# Substitutions in a minibinder against an HPF/RaiA family protein

The target is an HPF/RaiA family ribosome-associated protein from Bacteroidota, and the binder is a helical minibinder of 94 residues. All structures and binding outcomes here are computed predictions, not experimental measurements.

Target sequence: MEILINSDNEVKMDQAGKDYFRAELQDSLKRFEDYVTRFEVYFSDETSNKDTPGDQKCVIEARIKGRNPEIVTSHASAQKAAFDASIDKIRTVLDRVIDQQRGH

Starting design: NNASPIKAFSGPGYKKARKKGVFRKFIRSEIFAELWDLLMYVVNNPTEKVFEEAERRLEELKERALKKFGDNEDIKRLFELLLEGVREKRREAQ

In silico complex, binder last:
Amino acid sequence: MEILINSDNEVKMDQAGKDYFRAELQDSLKRFEDYVTRFEVYFSDETSNKDTPGDQKCVIEARIKGRNPEIVTSHASAQKAAFDASIDKIRTVLDRVIDQQRGH
Amino acid sequence: NNASPIKAFSGPGYKKARKKGVFRKFIRSEIFAELWDLLMYVVNNPTEKVFEEAERRLEELKERALKKFGDNEDIKRLFELLLEGVREKRREAQ
Repeated sequence: MEILINSDNEVKMDQAGKDYFRAELQDSLKRFEDYVTRFEVYFSDETSNKDTPGDQKCVIEARIKGRNPEIVTSHASAQKAAFDASIDKIRTVLDRVIDQQRGH
Repeated sequence: NNASPIKAFSGPGYKKARKKGVFRKFIRSEIFAELWDLLMYVVNNPTEKVFEEAERRLEELKERALKKFGDNEDIKRLFELLLEGVREKRREAQ
């Protein structure tokens, strides 16, 4: 199971930050490792101007064996909150997809 | 930087703690979200002034976390590692 962490130019994330989110995703979604070949995570800062509350966006794409990919998007004022929300969303989506395939 | 404060999240103590129920609730909390934002700010702005501010903010976040989640040893240990990391960077910036 491959995990790629990406950020735009406005979200300055060093390798230690990427390693943190890679590990968090692995732990949270490990049970899907036989069904998903790749997760891609995209962080962007969509704060409209410097005097407004933050708008952090996190997109998670799951590349599923034999199916079209699933994509979820979340927004929150904090980066970790946006990530956690997208983890919850993709987990729910993958549970449904895998249940349909296996009859859970 | 090799001495990044976020290195605390790579250690075996964190990996063991994140499996525990109370600590898992902490890392998904608003307090942890604020902590993460602070750490990203520190990593991206490595100046003595920012390290001094981060030290104060880490103490405040520690107090809030222990009040909300109890006198938890894993939470205390995480903040101790983070504070030591920031203090080391501050000494290097002098």

Helix 4 of the binder lays W36 against target G17, Y20, F21 and K80, with a hydrogen bond to target Q79. Along the same helix, F32 meets target Y20 and K80, V43 meets target D14, and N44 hydrogen-bonds to the backbone of target K12. From helix 1, I6 rests on target A16 and F9 on target Y20. Helix 2 brings Y14 to target Y20 and E24, and R18 to target E24 and D27. In helix 3, the I27 backbone hydrogen-bonds to target K80, and R28 forms a salt bridge with target D88.

Each variant is compared with the baseline, the best design so far. Residues belong to the binder unless marked as the target's.

## 1. R77E

With R77E in place, the binder is predicted to match the baseline. Neither arginine nor glutamate keeps contact with the target from this helix 6 position, which may be why reversing the charge matters little. R77 stays.

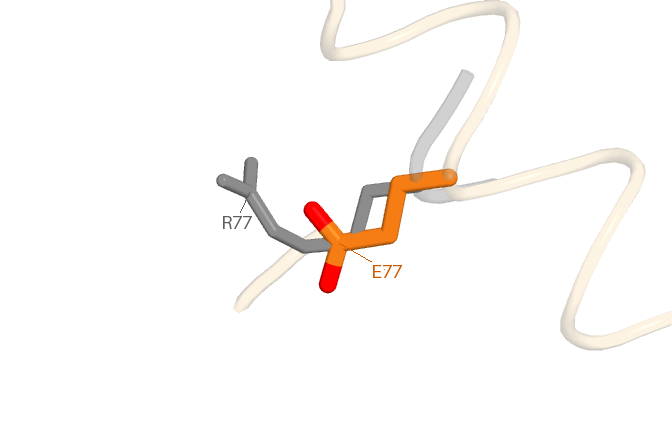
R77E, with the old side chain gray and the new one orange; target residues, blue in close-ups, are too distant to appear here. Here and below, any dashes link polar atoms that lie close in one sampled model; the text follows the consensus of the predictions, so the two can differ.

## 2. S4V

Think of S4V as a large downgrade to predicted binding. In the loop before helix 1, serine brushes target D14 and A16, whereas the valine variant cannot be placed reliably. A small polar residue may suit the nearby aspartate better than a branched hydrophobic one. S4 stays.

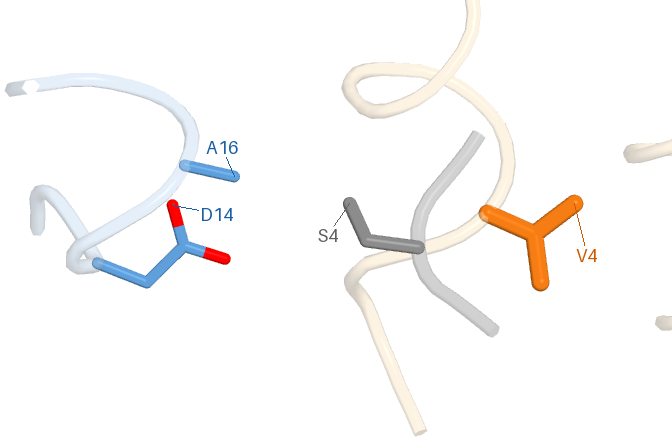
S4V beside target D14 and A16.

## 3. N44D

N44D seems to hurt modelled binding badly. The helix 4 asparagine lies against target K12 and hydrogen-bonds to its backbone, and with aspartate the binding arrangement becomes uncertain. Aspartate has a similar shape but adds a charge and lacks the amide's hydrogen-bond donor, either of which could matter. N44 stays.

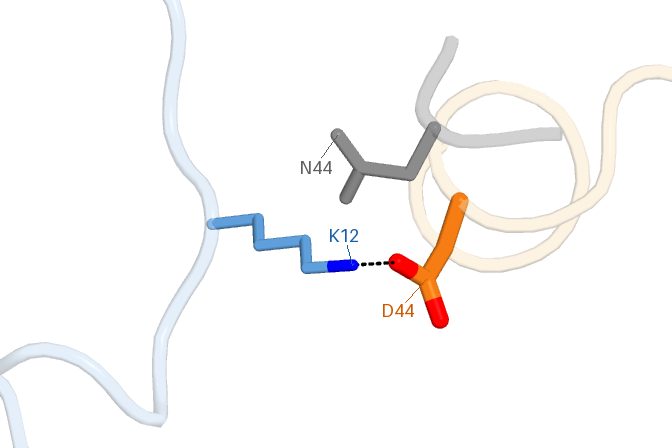
N44D beside target K12.

## 4. S10Q

With S10Q, the prediction is that the binder plausibly binds better. Serine makes no lasting contact from helix 1, while the longer glutamine just reaches target A16 and D19. That reach may help, although the contact is light. Q10 enters the baseline.

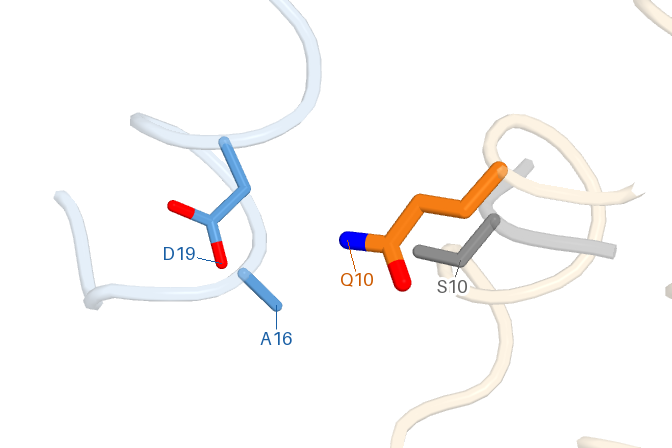
S10Q with target A16 and D19.

## 5. M40Y

The M40Y variant is predicted to fall far short of the baseline. Methionine on helix 4 only grazes target Q79, yet tyrosine leaves no dependable model of the complex. A rigid ring may not fit where a flexible chain does. M40 stays.

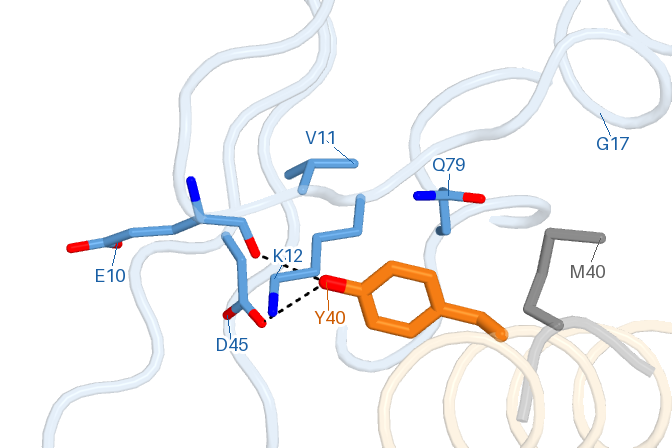
M40Y among target E10, V11, K12, G17, D45 and Q79.

## 6. R18D

R18D amounts to a major downgrade in computed binding. In the baseline, this helix 2 arginine forms salt bridges with target E24 and D27. Aspartate would face those acids with a like charge, a likely reason the variant finds no convincing placement. R18 stays.

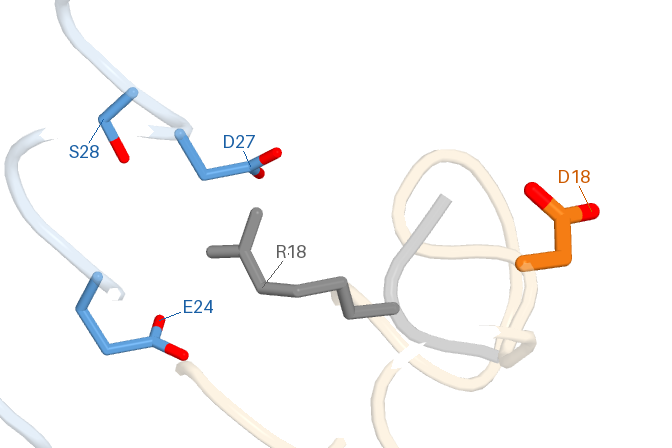
R18D overlaid on the earlier design's pose, with target E24, D27 and S28.

## 7. I6T and A33D

Together, I6T and A33D appear to hurt predicted binding severely. On helix 1, threonine trades isoleucine's packing against target A16 for a hydrogen bond to target D14. On helix 4, alanine skims target A78 and K80, while aspartate presses against target A78.

Elsewhere, Q10 gains packing with target A16 and a hydrogen bond to target D19, but R28 loses its packing with target D84 and its salt bridge to target D88. The losses may outweigh the new bonds, though neither substitution can be blamed alone. Both are dropped.

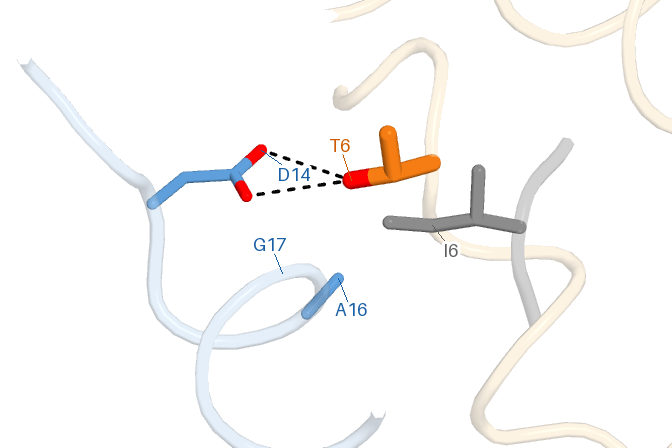
I6T with target D14, A16 and G17.

## 8. R28N

With R28N, the binder is expected to bind far worse. The helix 3 arginine forms salt bridges with target D84 and D88 in the baseline, and the variant has no well-defined position on the target. Asparagine is neutral and probably too short to span these acids. R28 stays.

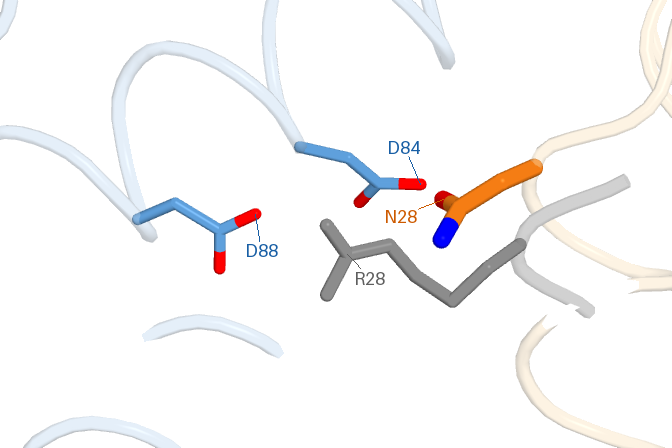
R28N with target D84 and D88.

## 9. I6Y and F32W

With I6Y and F32W in place, the modelled binder underperforms the baseline by a wide margin. I6 rests on target A16 and F32 on target K80, and enlarging both leaves the complex unresolved. Crowding is plausible, but it could arise at either site. Neither substitution is kept.

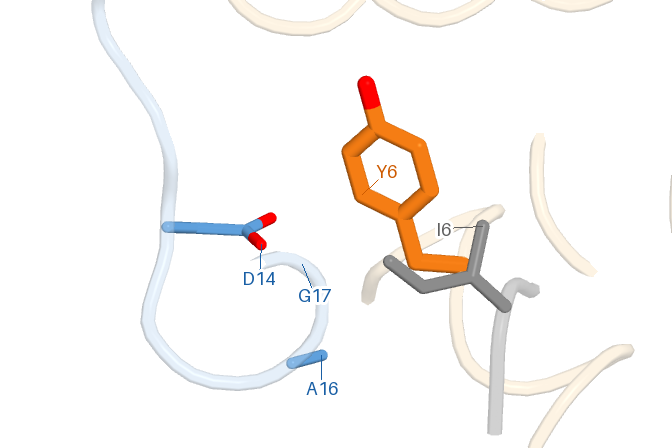
I6Y with target D14, A16 and G17.

## 10. R64K

Think of R64K as neutral for predicted binding. The substitution preserves a positive charge on helix 5, and neither side chain engages the target consistently. R64 stays.

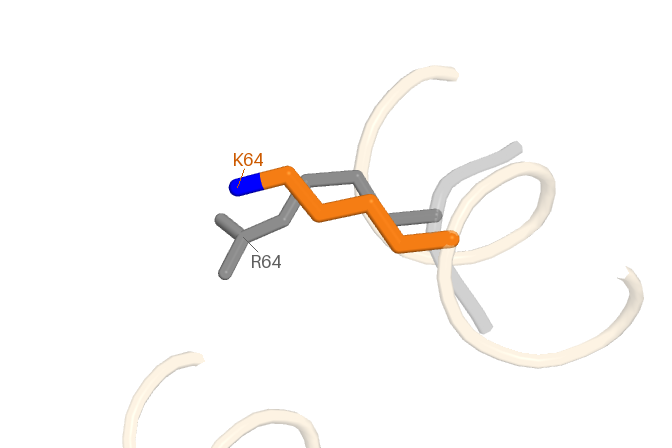
R64K, with no target residue near enough to draw.

## 11. F23L

F23L seems not to matter for computed binding. Although helix 3 contributes to the interface, neither phenylalanine nor leucine holds a target contact from this position. F23 stays.

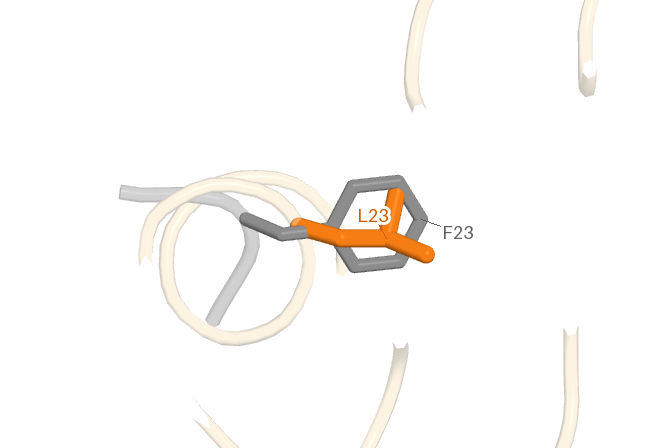
F23L, with no target residue within drawing range.

## 12. F32L

With F32L, the modelled binder plausibly binds worse. Leucine on helix 4 still lies against target K80, and M40 gains contact with target M13, so the contacts alone do not explain the decline. A flat aromatic ring may cover the lysine's aliphatic chain better. F32 stays.

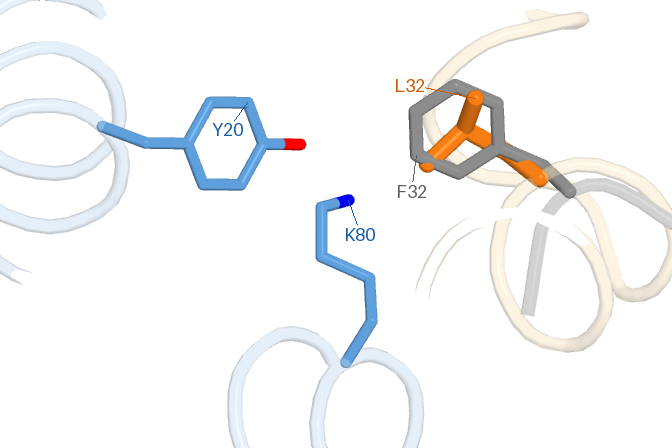
F32L with target Y20 and K80.

## 13. D37N

The D37N variant is predicted to underperform the baseline. Both side chains lightly touch target A78 and Q79 from helix 4. The negative charge may be useful, but no change in contacts shows why. D37 stays.

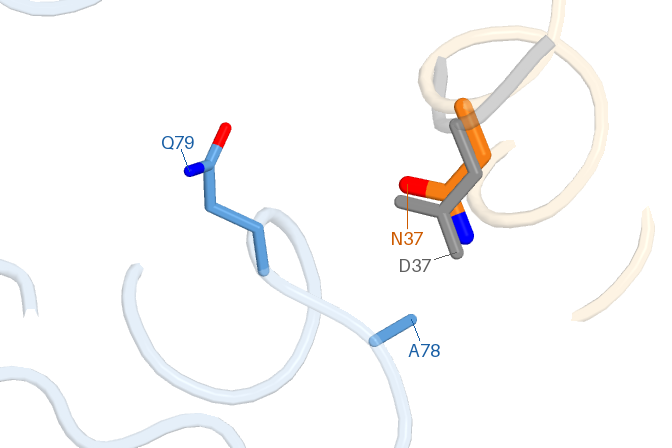
D37N beside target A78 and Q79.

## 14. K16R and K89F

Taken together, K16R and K89F are an upgrade to predicted binding. Neither position 16 on helix 2 nor position 89 on helix 6 has a stable target contact before or after. An effect on the binder's own fold is possible, but the gain is unexplained and cannot be assigned to either substitution. Both enter the baseline.

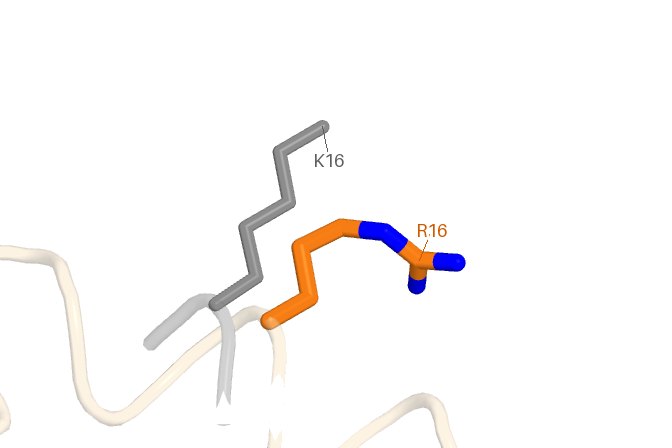
K16R, with no target residue close enough to show.

## 15. R28K and D37F

R28K with D37F seems to do great harm to modelled binding. In the baseline, R28 pairs with target D84 and D88 despite the nearby positive charge of target R91, and D37 sits against target A78. The variant yields no trustworthy arrangement. Lysine keeps the charge but lacks arginine's broad hydrogen-bonding head, while phenylalanine replaces an acid with bulk. Either could be responsible, and both are dropped.

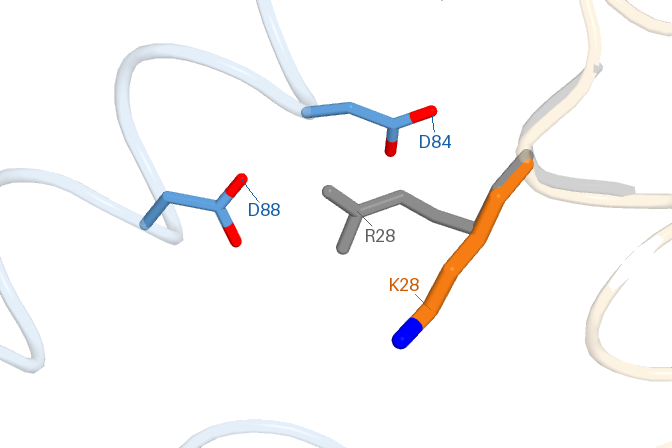
R28K overlaid on the earlier design's pose, with target D84 and D88.

## 16. I27Y

With I27Y, the binder is expected to bind much worse. The backbone hydrogen bond from this helix 3 position to target K80 survives, so that contact does not account for the drop. The larger ring may disturb local packing. I27 stays.

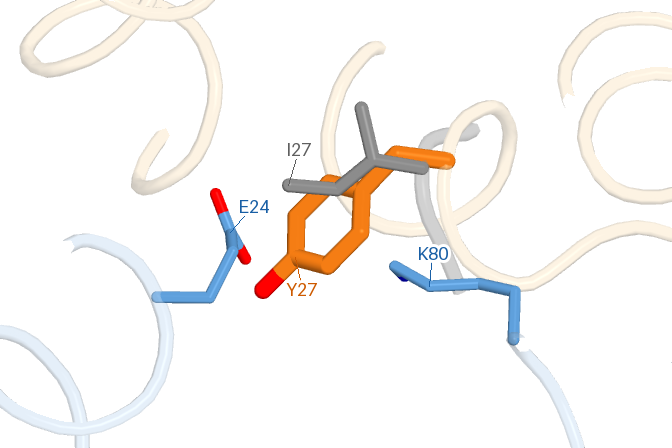
I27Y with target E24 and K80.

## 17. F9L

With F9L in place, the binder is predicted to outperform the baseline. Leucine keeps the helix 1 contact with target Y20. Around it, I6 gains packing with target G17, Q10 hydrogen-bonds to the backbone of target A16, and Y14 hydrogen-bonds to target Y20, although R18 loses its salt bridge to target D27. The smaller side chain may let its neighbors settle closer. L9 enters the baseline.

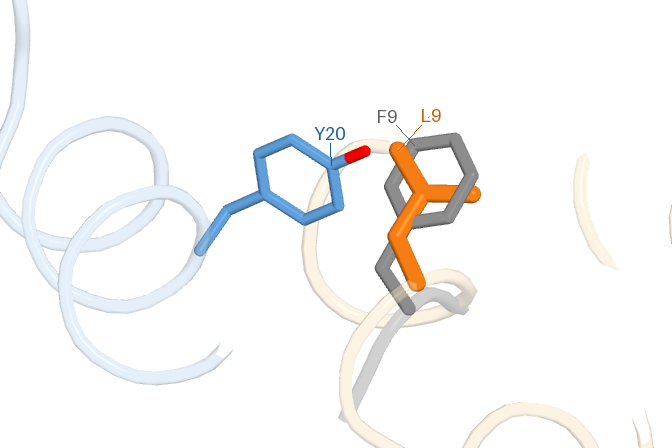
F9L beside target Y20.

## 18. N44M

Think of N44M as a steep downgrade to computed binding. Methionine still lies against target K12 but loses the hydrogen bond to its backbone, and R18 regaining its salt bridge to target D27 does not compensate. Neither methionine nor aspartate has a side-chain donor, which suggests that this is what asparagine supplies. N44 stays.

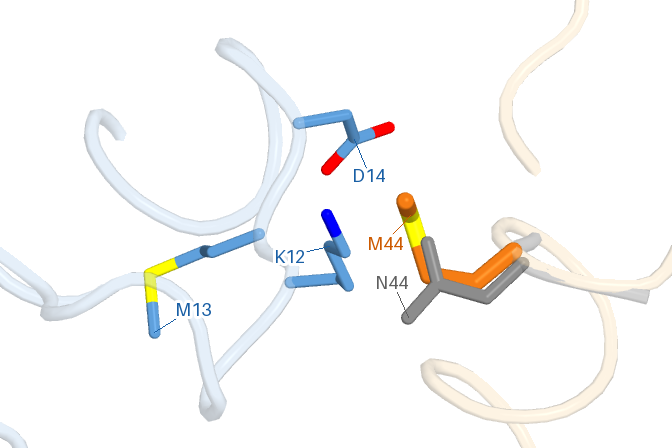
N44M with target K12, M13 and D14.

## The resulting design

The best design overall carries F9L, S10Q, K16R and K89F. It is predicted to bind far better than the start, and its interface is modelled with confidence.

Final sequence: NNASPIKALQGPGYKRARKKGVFRKFIRSEIFAELWDLLMYVVNNPTEKVFEEAERRLEELKERALKKFGDNEDIKRLFELLLEGVREFRREAQ

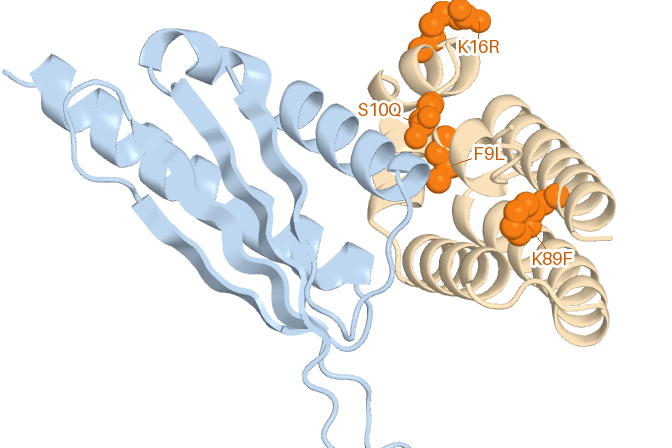
The whole final complex, with the target pale blue, the binder pale orange and side chains that differ from the start as orange spheres.

## What this target wants from a binder

The predictions favor closely fitted hydrophobic packing around target A16, G17, Y20 and K80. W36 sits at its center and Y14 adds packing and hydrogen bonds, though neither is tested by substitution. Leucine is preferred to phenylalanine at position 9, and the reverse holds at 32, so size is best chosen site by site.

Around that patch, the predictions favor arginine at 18, facing target E24 and D27, and at 28, facing target D84 and D88. In the final model, R24 also pairs with target D27. Amides at 10 and 44 hydrogen-bond to the target backbone, and a small serine at 4 bonds to target D14.

The changes to avoid, by these predictions, are an acid at 18, a short neutral residue at 28, valine at 4, asparagine for the aspartate at 37, tyrosine at 27 or 40, and loss of the hydrogen-bond donor at 44.